# An antibody Fv against a DUF2249 domain protein

A helical tryptophan, set between two prolines, marked the binding site on the target, a DUF2249 domain-containing protein from a Gammaproteobacteria bacterium. Every structure and binding outcome described here came from computation, not from experiment.

Target sequence: MLDEKFFDASEMEPPAPFEQALSLLAELRPGEYLRMAHRMIPWPLLEYCQQRNLEHRVQSGETAKYDILFWYKQDTDRISHLFRGEP

Starting Fv: VH: QVQLPESGPRLVKPSETLSLTCSVSGESISSSRYSWTWIRQHPGKGLEWIGNINYDGSTYYSPSLKTRLTISIDTSKNQFYLRLNSATAADTAVYYCARARVFRDDDGEPYSYRLVWGQGTTVTVSS VL: DIVMTQSPLSLPVTPGEPASISCRSSQSLLSEYDYYTLDWYLQKPGQSPQLLIYLAIVQDSGVPDRFSGSGSGTYFTLKISRVEAEDVGVYYCMQSVEYPLTFGQGTKVEIK

Predicted starting complex, target first:
């Protein structure tokens, strides 16, 4: 079972959501995933993942408009049970 | 790895048209993820943005050059082009083409960043 | 148009020592996406510019760890923690919050 790191950015003022998410992603380890609750799709963070060994999924959020999941590619088989419908 | 060699005449006479080609390889010019950029650098000076063109042909031009400037794209040849009419000695510069990563939200304007530059070609405007 | 102003314009350095370059913008570079659309480029002698830092703080892939970016609002800094001889050249900041894209004047870094 992967450990969740949760980050609620939905009420944060710019630029805190981007800066804190980058810090959390830099510290993320295999066996963990980041779930970011946010009011918008963070396209630069998704591109950051493409340059690293990180996968992502944008899906409907529980409390904010979006939940964005980030995980290491090697953990993909262990995270798919968390996937929900896209917004 | 994307490569962006610039080509065209290296000497242009005053009042004639400066014309350059950027030949893109290693990347499809049709990708909506990128915008295609011209930038120049005058001798011993800094960098000046000329303009961008998107895969769909939409363009963004430097206000100082807009009246003389045409940027065009040919997706079948994977090339984009610079035309600068009525050349003067002030247009003497090293010309770079570049690929810009574009970012847009659903309702916003695209933002261009993370430029990848060609090697540059020197164009001299002289009699 | 957003005016970008770099300081200093000339920066002689001793290898092994830190260096710092600042870039000021005439207006905020904060995008609607909670990031600052500011890039740093290095143009080494005889070469085309190469990307070092994007979005003010993100190091591009393959760029040495000694390069870091910081800043917010209208004031941004590029730092080199320990200058190496290969770091000489002209450093440019570029904003891409809006067209026209605009660059700072450049900072020439050279070994003294």

Residues were numbered sequentially along each chain, without an antibody numbering scheme. In the starting model, light CDR-L1 and CDR-L2 covered target Pro14, Pro15, Phe18 and their neighbors. Heavy CDR-H3 lay against target Trp43 and Pro44, with heavy Arg101 and Arg114 forming salt bridges to target Glu47. Each candidate was built from, and compared with, the working design, meaning the best one so far.

## Around target Trp43 and the adjoining helix

Heavy Arg104Val was predicted to be harmless. This CDR-H3 arginine had only grazed target Trp43, and valine made no steady contact, so little seemed to depend on the charge.

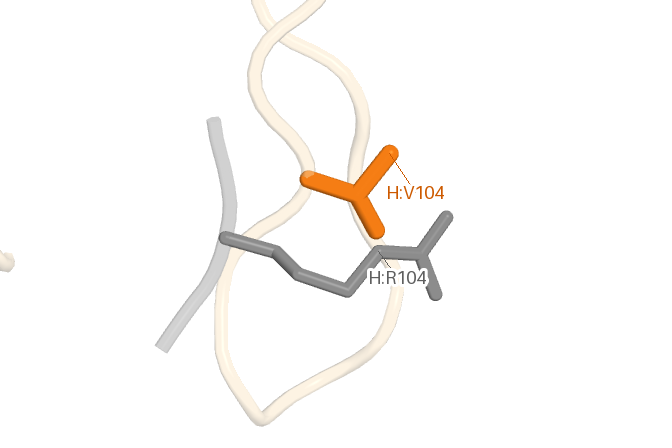
Heavy Arg104Val, with no target residue near enough to draw; close-ups show the old side chain in gray, the new in orange and target residues in blue. Each close-up shows one of several predicted models, with close polar atoms joined by dashes; the text counts only contacts that most of the models share.

Light Gln59Arg was computed to be neutral. Both side chains at this CDR-L2 position merely brushed target Arg52, apparently too lightly for like charges to matter. Neither this mutation nor the previous one was kept.

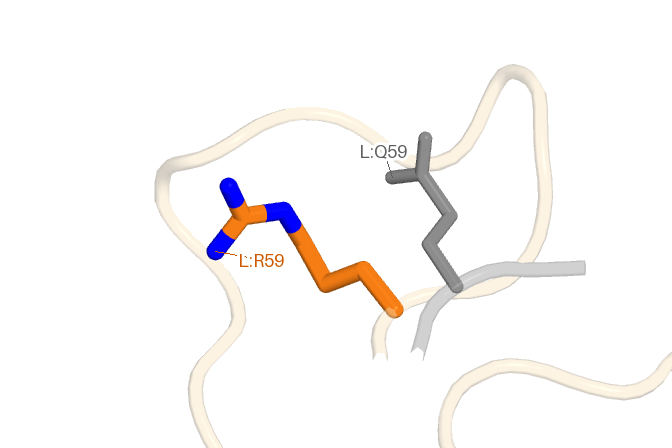
Light Gln59Arg, with no target residue close enough to appear.

Heavy Tyr113Arg + light Tyr35Gln + light Tyr54Glu was computed to be unfavorable and was dropped. Light Tyr35 in CDR-L1 had packed against target Phe18 and Pro44, light framework Tyr54 had hydrogen-bonded to target Gln51, and heavy Tyr113 in CDR-H3 had skimmed target Glu47. The candidate could not be placed reliably on the target. Lost aromatic packing was a plausible cause, but no single mutation could be blamed.

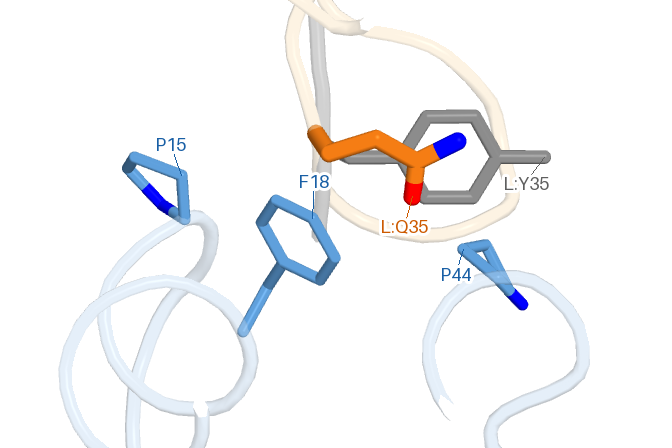
Light Tyr35Gln with target Pro15, Phe18 and Pro44.

Heavy Arg33Ile made no predicted difference and was not kept. Isoleucine gave up only a marginal contact between CDR-H1 and target Gln50.

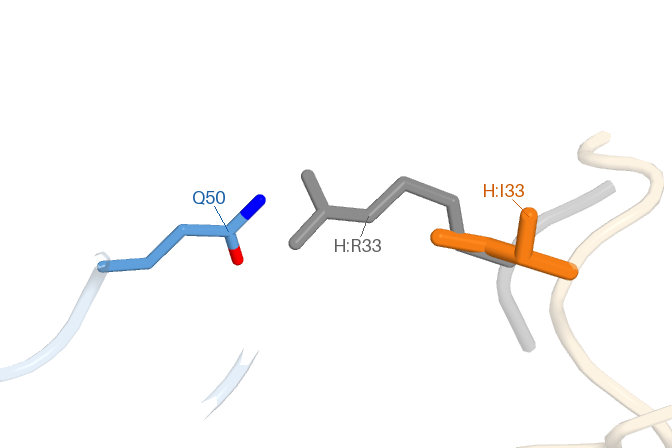
Heavy Arg33Ile beside target Gln50.

Heavy Phe103Trp + heavy Arg104Leu + light Tyr35Arg was predicted to be very harmful and was discarded. No dependable binding geometry emerged. Heavy Phe103 had rested on target Trp43 and Pro44, while heavy Arg104 had already appeared dispensable. The bulkier indole may have fitted poorly, or arginine may have been ill suited to the nonpolar Phe18 and Pro44 surface that light Tyr35 had covered.

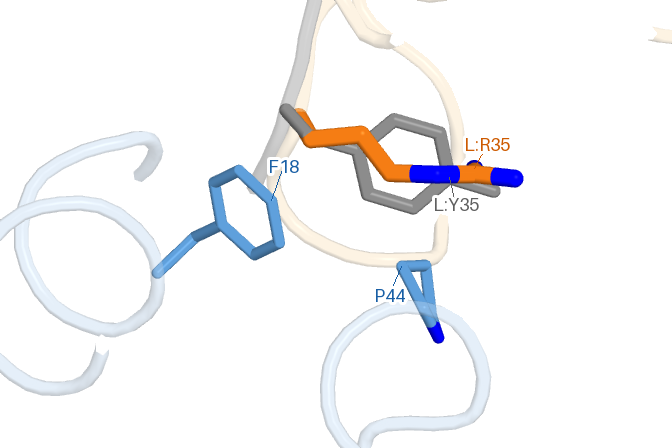
Light Tyr35Arg with target Phe18 and Pro44.

## The light-chain loops

For light Asp60Gly, the computed effect was negligible, and the working design stayed as it was. The CDR-L2 aspartate had scarcely reached target Gln51, and glycine had no lasting contact.

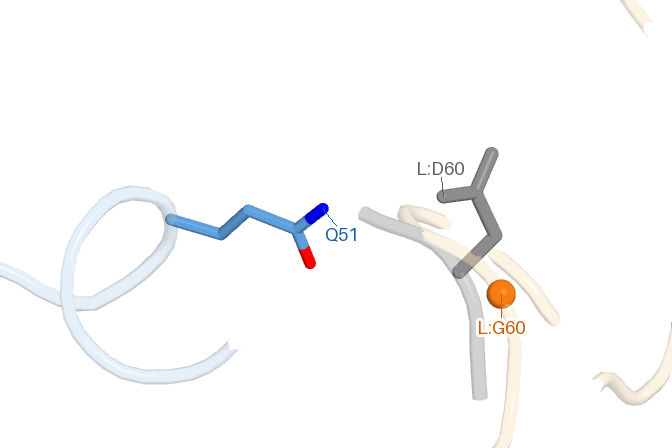
Light Asp60Gly near target Gln51.

Light Tyr54Arg + light Ile57Ser + light Asp60Leu was computed to be strongly unfavorable and was rejected. Its placement on the target was uncertain. Light Ile57 in CDR-L2 had packed on target Phe18, Glu19 and Leu22, a largely nonpolar patch that a small, polar serine would cover poorly. The tyrosine that bonded to target Gln51 was also replaced, so the cause remained unresolved.

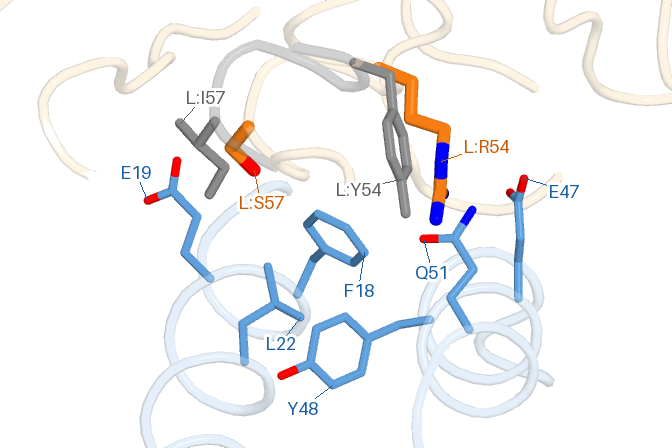
Light Tyr54Arg and Ile57Ser with target Phe18, Glu19, Leu22, Glu47, Tyr48 and Gln51.

Light Asp34Glu + light Ile57Leu + light Gln59Arg was computed to be favorable and became the working design. Light Asp34 in CDR-L1 had packed on target Pro14. Glutamate, one methylene longer, kept that contact, reached target Met40 and formed a salt bridge with target Arg39. Light Leu57 retained the isoleucine's partners, light Arg59 still only brushed target Arg52, and light framework Ser72 gained packing on target Pro15. The salt bridge was an attractive explanation, although the glutamate was not introduced alone.

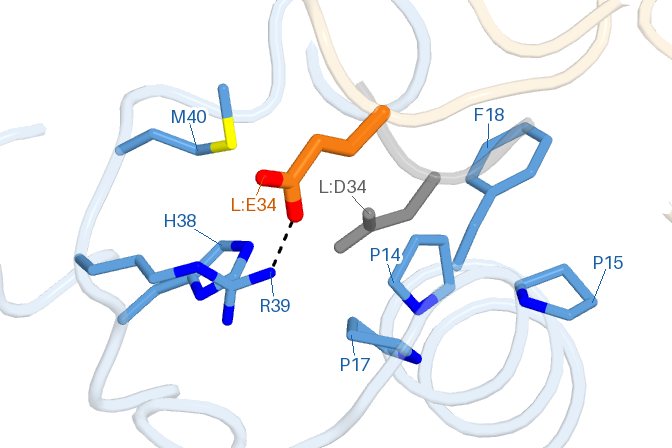
Light Asp34Glu among target residues including Pro14, Arg39 and Met40.

## Heavy CDR-H3

Heavy Phe103Leu was predicted to be harmless but brought no gain. In the model of the new working design, the phenylalanine had no steady target contact, whereas leucine packed on target Pro44. An aromatic ring therefore seemed unnecessary here, though phenylalanine was retained.

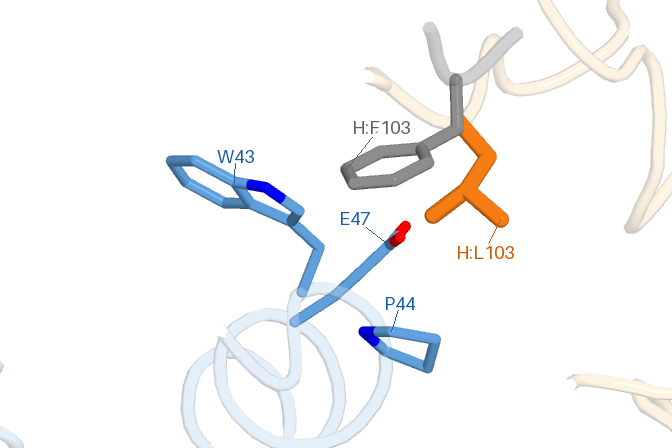
Heavy Phe103Leu with target Trp43, Pro44 and Glu47.

Heavy Arg114Lys was computed to be neutral and was also set aside. The salt bridge to target Glu47 disappeared, and lysine only glanced off target Gln51. Other basic residues nearby, such as heavy Arg101, may have made that bridge redundant.

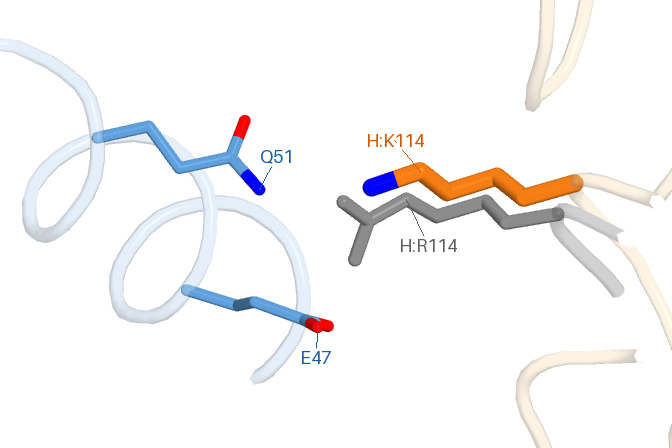
Heavy Arg114Lys with target Glu47 and Gln51.

## Light-chain contacts around target Pro14 and Phe18

Light Glu34Trp was predicted to be harmful, so glutamate stayed. Tryptophan packed broadly on target Glu13, Pro14, Arg39 and Met40 but could not form the salt bridge, and light Val58 lost contact with target Leu22. Charge pairing with target Arg39 appeared to be worth more than added surface.

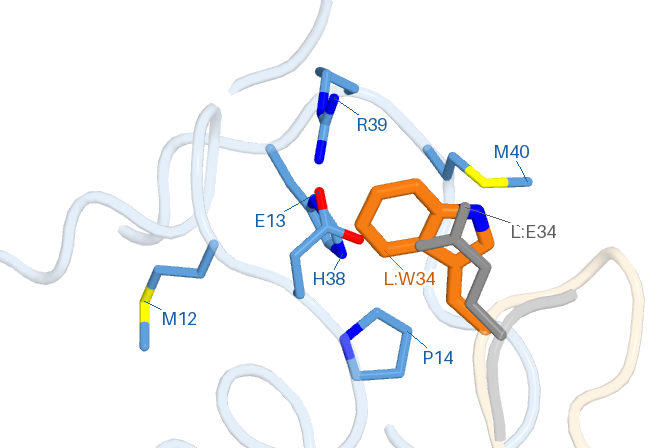
Light Glu34Trp with target residues including Glu13, Pro14, Arg39 and Met40.

Light Val58Ala was computed to be strongly favorable and was carried forward. In CDR-L2, alanine packed on target Phe18, Leu22 and Tyr48, just as valine had. Meanwhile, heavy Tyr113 lost a hydrogen bond to target Glu47, and light Leu57 lost target Leu22. These contacts did not explain the gain; removing the β-branch may have let the loop settle more comfortably.

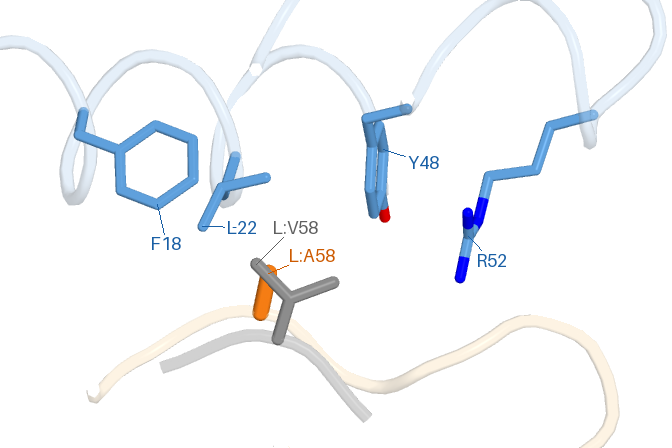
Light Val58Ala with target Phe18, Leu22, Tyr48 and Arg52.

The computed effect of light Leu57Tyr was unfavorable, and leucine remained. Tyrosine kept target Phe18 and Glu19 and added target Pro15, but light Ser72 lost its packing on that proline. The larger ring may have displaced a neighbor without improving the fit.

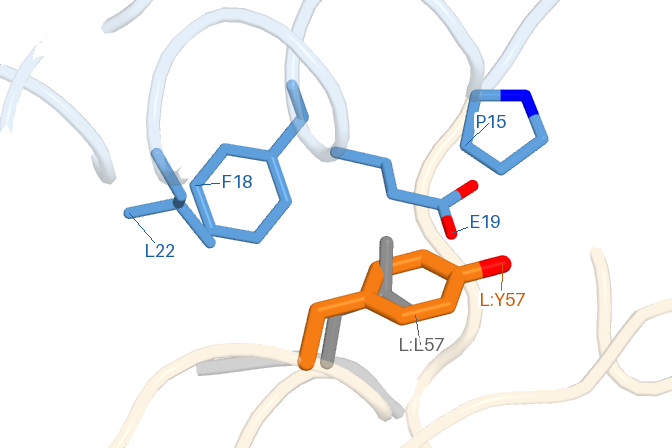
Light Leu57Tyr with target Pro15, Phe18, Glu19 and Leu22.

Light Tyr35Gly was predicted to be severely harmful and was not adopted. Packing on target Phe18 and Pro44 gave way to a faint contact with target Pro15. Light Glu34 lost target Pro14 and its salt bridge to target Arg39, shifting onto target Pro44. Light Leu57 left target Phe18, and light Leu30 picked up target Pro15. The tyrosine thus seemed both to cover the nonpolar patch and to hold its neighbors in place, consistent with both earlier candidates that replaced it.

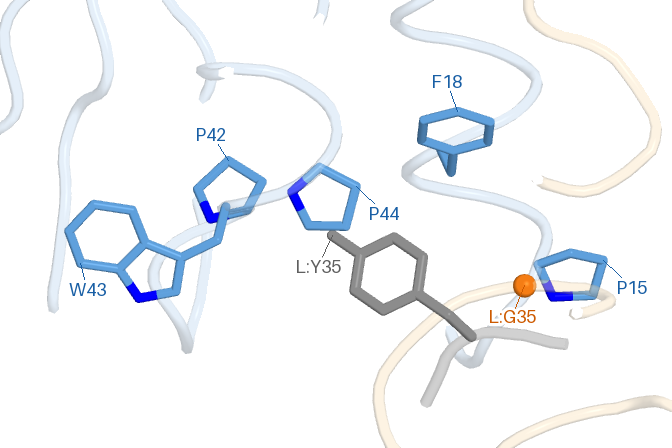
Light Tyr35Gly with target Pro15, Phe18, Pro42, Trp43 and Pro44.

## Both chains along the Glu47 helix

Heavy Arg33Lys + heavy Tyr111Ile + light Ala56Met was computed to be neutral and was not retained. Heavy Arg33 by then formed a salt bridge with target Glu47, which lysine hardly reached, while heavy Tyr113 regained its hydrogen bond there. Light Met56 in CDR-L2 gained target Pro15 as light Ser72 lost it, and heavy position 111 had no steady contact in either form. These exchanges may have canceled out.

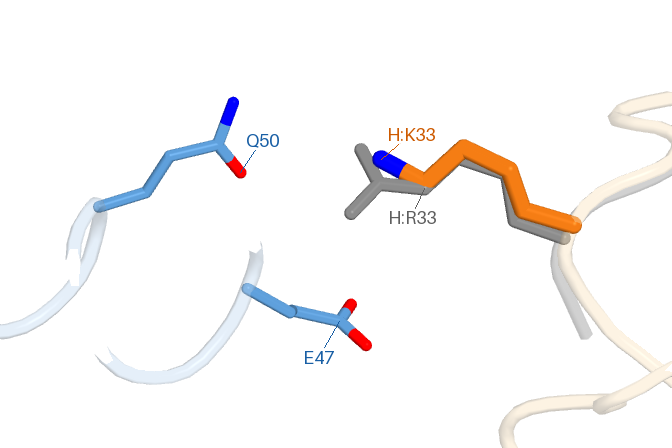
Heavy Arg33Lys with target Glu47 and Gln50.

On its own, heavy Tyr111Ile was predicted to be harmless, and the working design was unchanged. Neither side chain at this CDR-H3 position engaged the target, and heavy Phe103 lost its packing on target Pro44 at no evident cost.

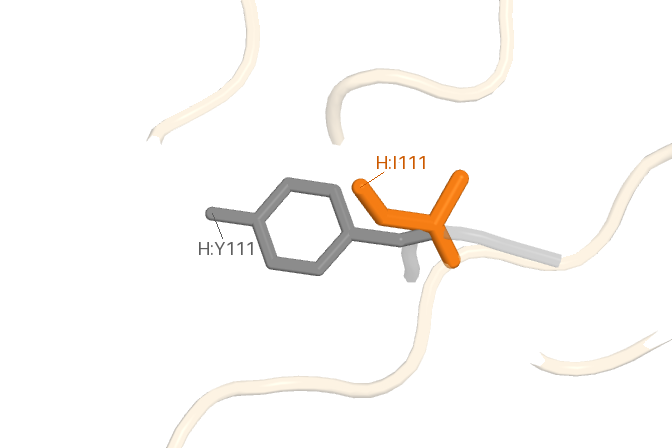
Heavy Tyr111Ile, with no target residue within drawing range.

Heavy Arg114Gly + light Ala58Phe + light Ser61Leu produced no clear computed change and was not taken up. Glycine forfeited the salt bridge to target Glu47. Light Phe58 kept the alanine's partners and added target Pro44 and Leu45, while light position 61 traded target Gln51 for Arg52. Heavy Tyr113 bonded to target Glu47 and light Tyr36 reached target Pro14, but heavy Phe103 left target Pro44 and light Leu55 left target Phe18. At least in this combination, light position 58 accepted a large ring, so small size alone was unlikely to explain the benefit of alanine.

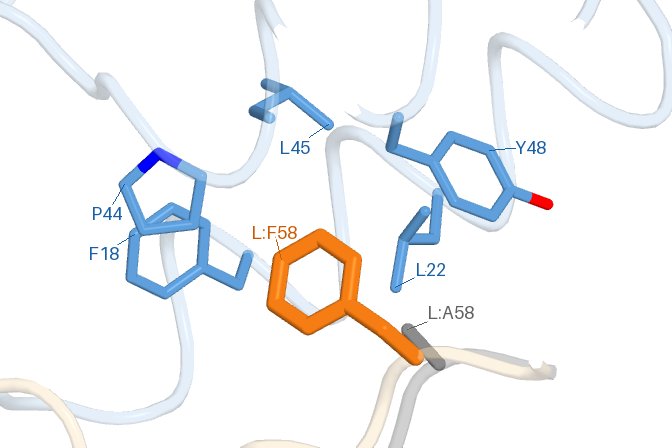
Light Ala58Phe with target Phe18, Leu22, Pro44, Leu45 and Tyr48.

## The overall interface

The best design carried light Asp34Glu + Ile57Leu + Val58Ala + Gln59Arg, with the heavy chain unchanged. It was computed to be far more favorable than the start, and its modeled interface was of moderate confidence.

Final Fv: VH: QVQLPESGPRLVKPSETLSLTCSVSGESISSSRYSWTWIRQHPGKGLEWIGNINYDGSTYYSPSLKTRLTISIDTSKNQFYLRLNSATAADTAVYYCARARVFRDDDGEPYSYRLVWGQGTTVTVSS VL: DIVMTQSPLSLPVTPGEPASISCRSSQSLLSEYEYYTLDWYLQKPGQSPQLLIYLALARDSGVPDRFSGSGSGTYFTLKISRVEAEDVGVYYCMQSVEYPLTFGQGTKVEIK

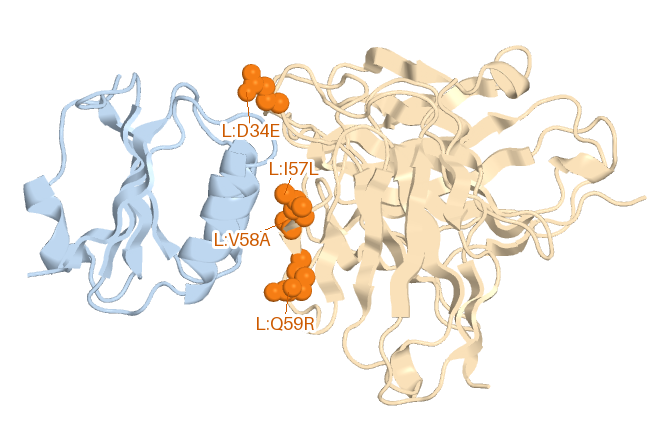
The final complex, with the target in pale blue, the binder in pale orange and side chains that differ from the start as orange spheres.

The predictions favored nonpolar coverage of target Phe18 and its surroundings by the light chain. This meant tyrosine at light 35, alongside light Leu55, against target Phe18 and Pro44; a medium aliphatic residue at light 57; and alanine over valine at light 58, facing target Phe18, Leu22 and Tyr48. They also favored glutamate at light 34, within reach of target Arg39. Basic heavy-chain residues at 33, 101 and 114 surrounded target Glu47, although 33 and 114 tolerated replacement and 101 was untested. Heavy 104 and 111 and light 59 and 60 accepted single changes with little effect.

The changes to avoid, on these predictions, were removing the ring at light 35 and placing a bulky aromatic at light 34 or 57. Replacing light Tyr54 with a charged residue or light 57 with serine also warranted caution, though those mutations were tested only in combination.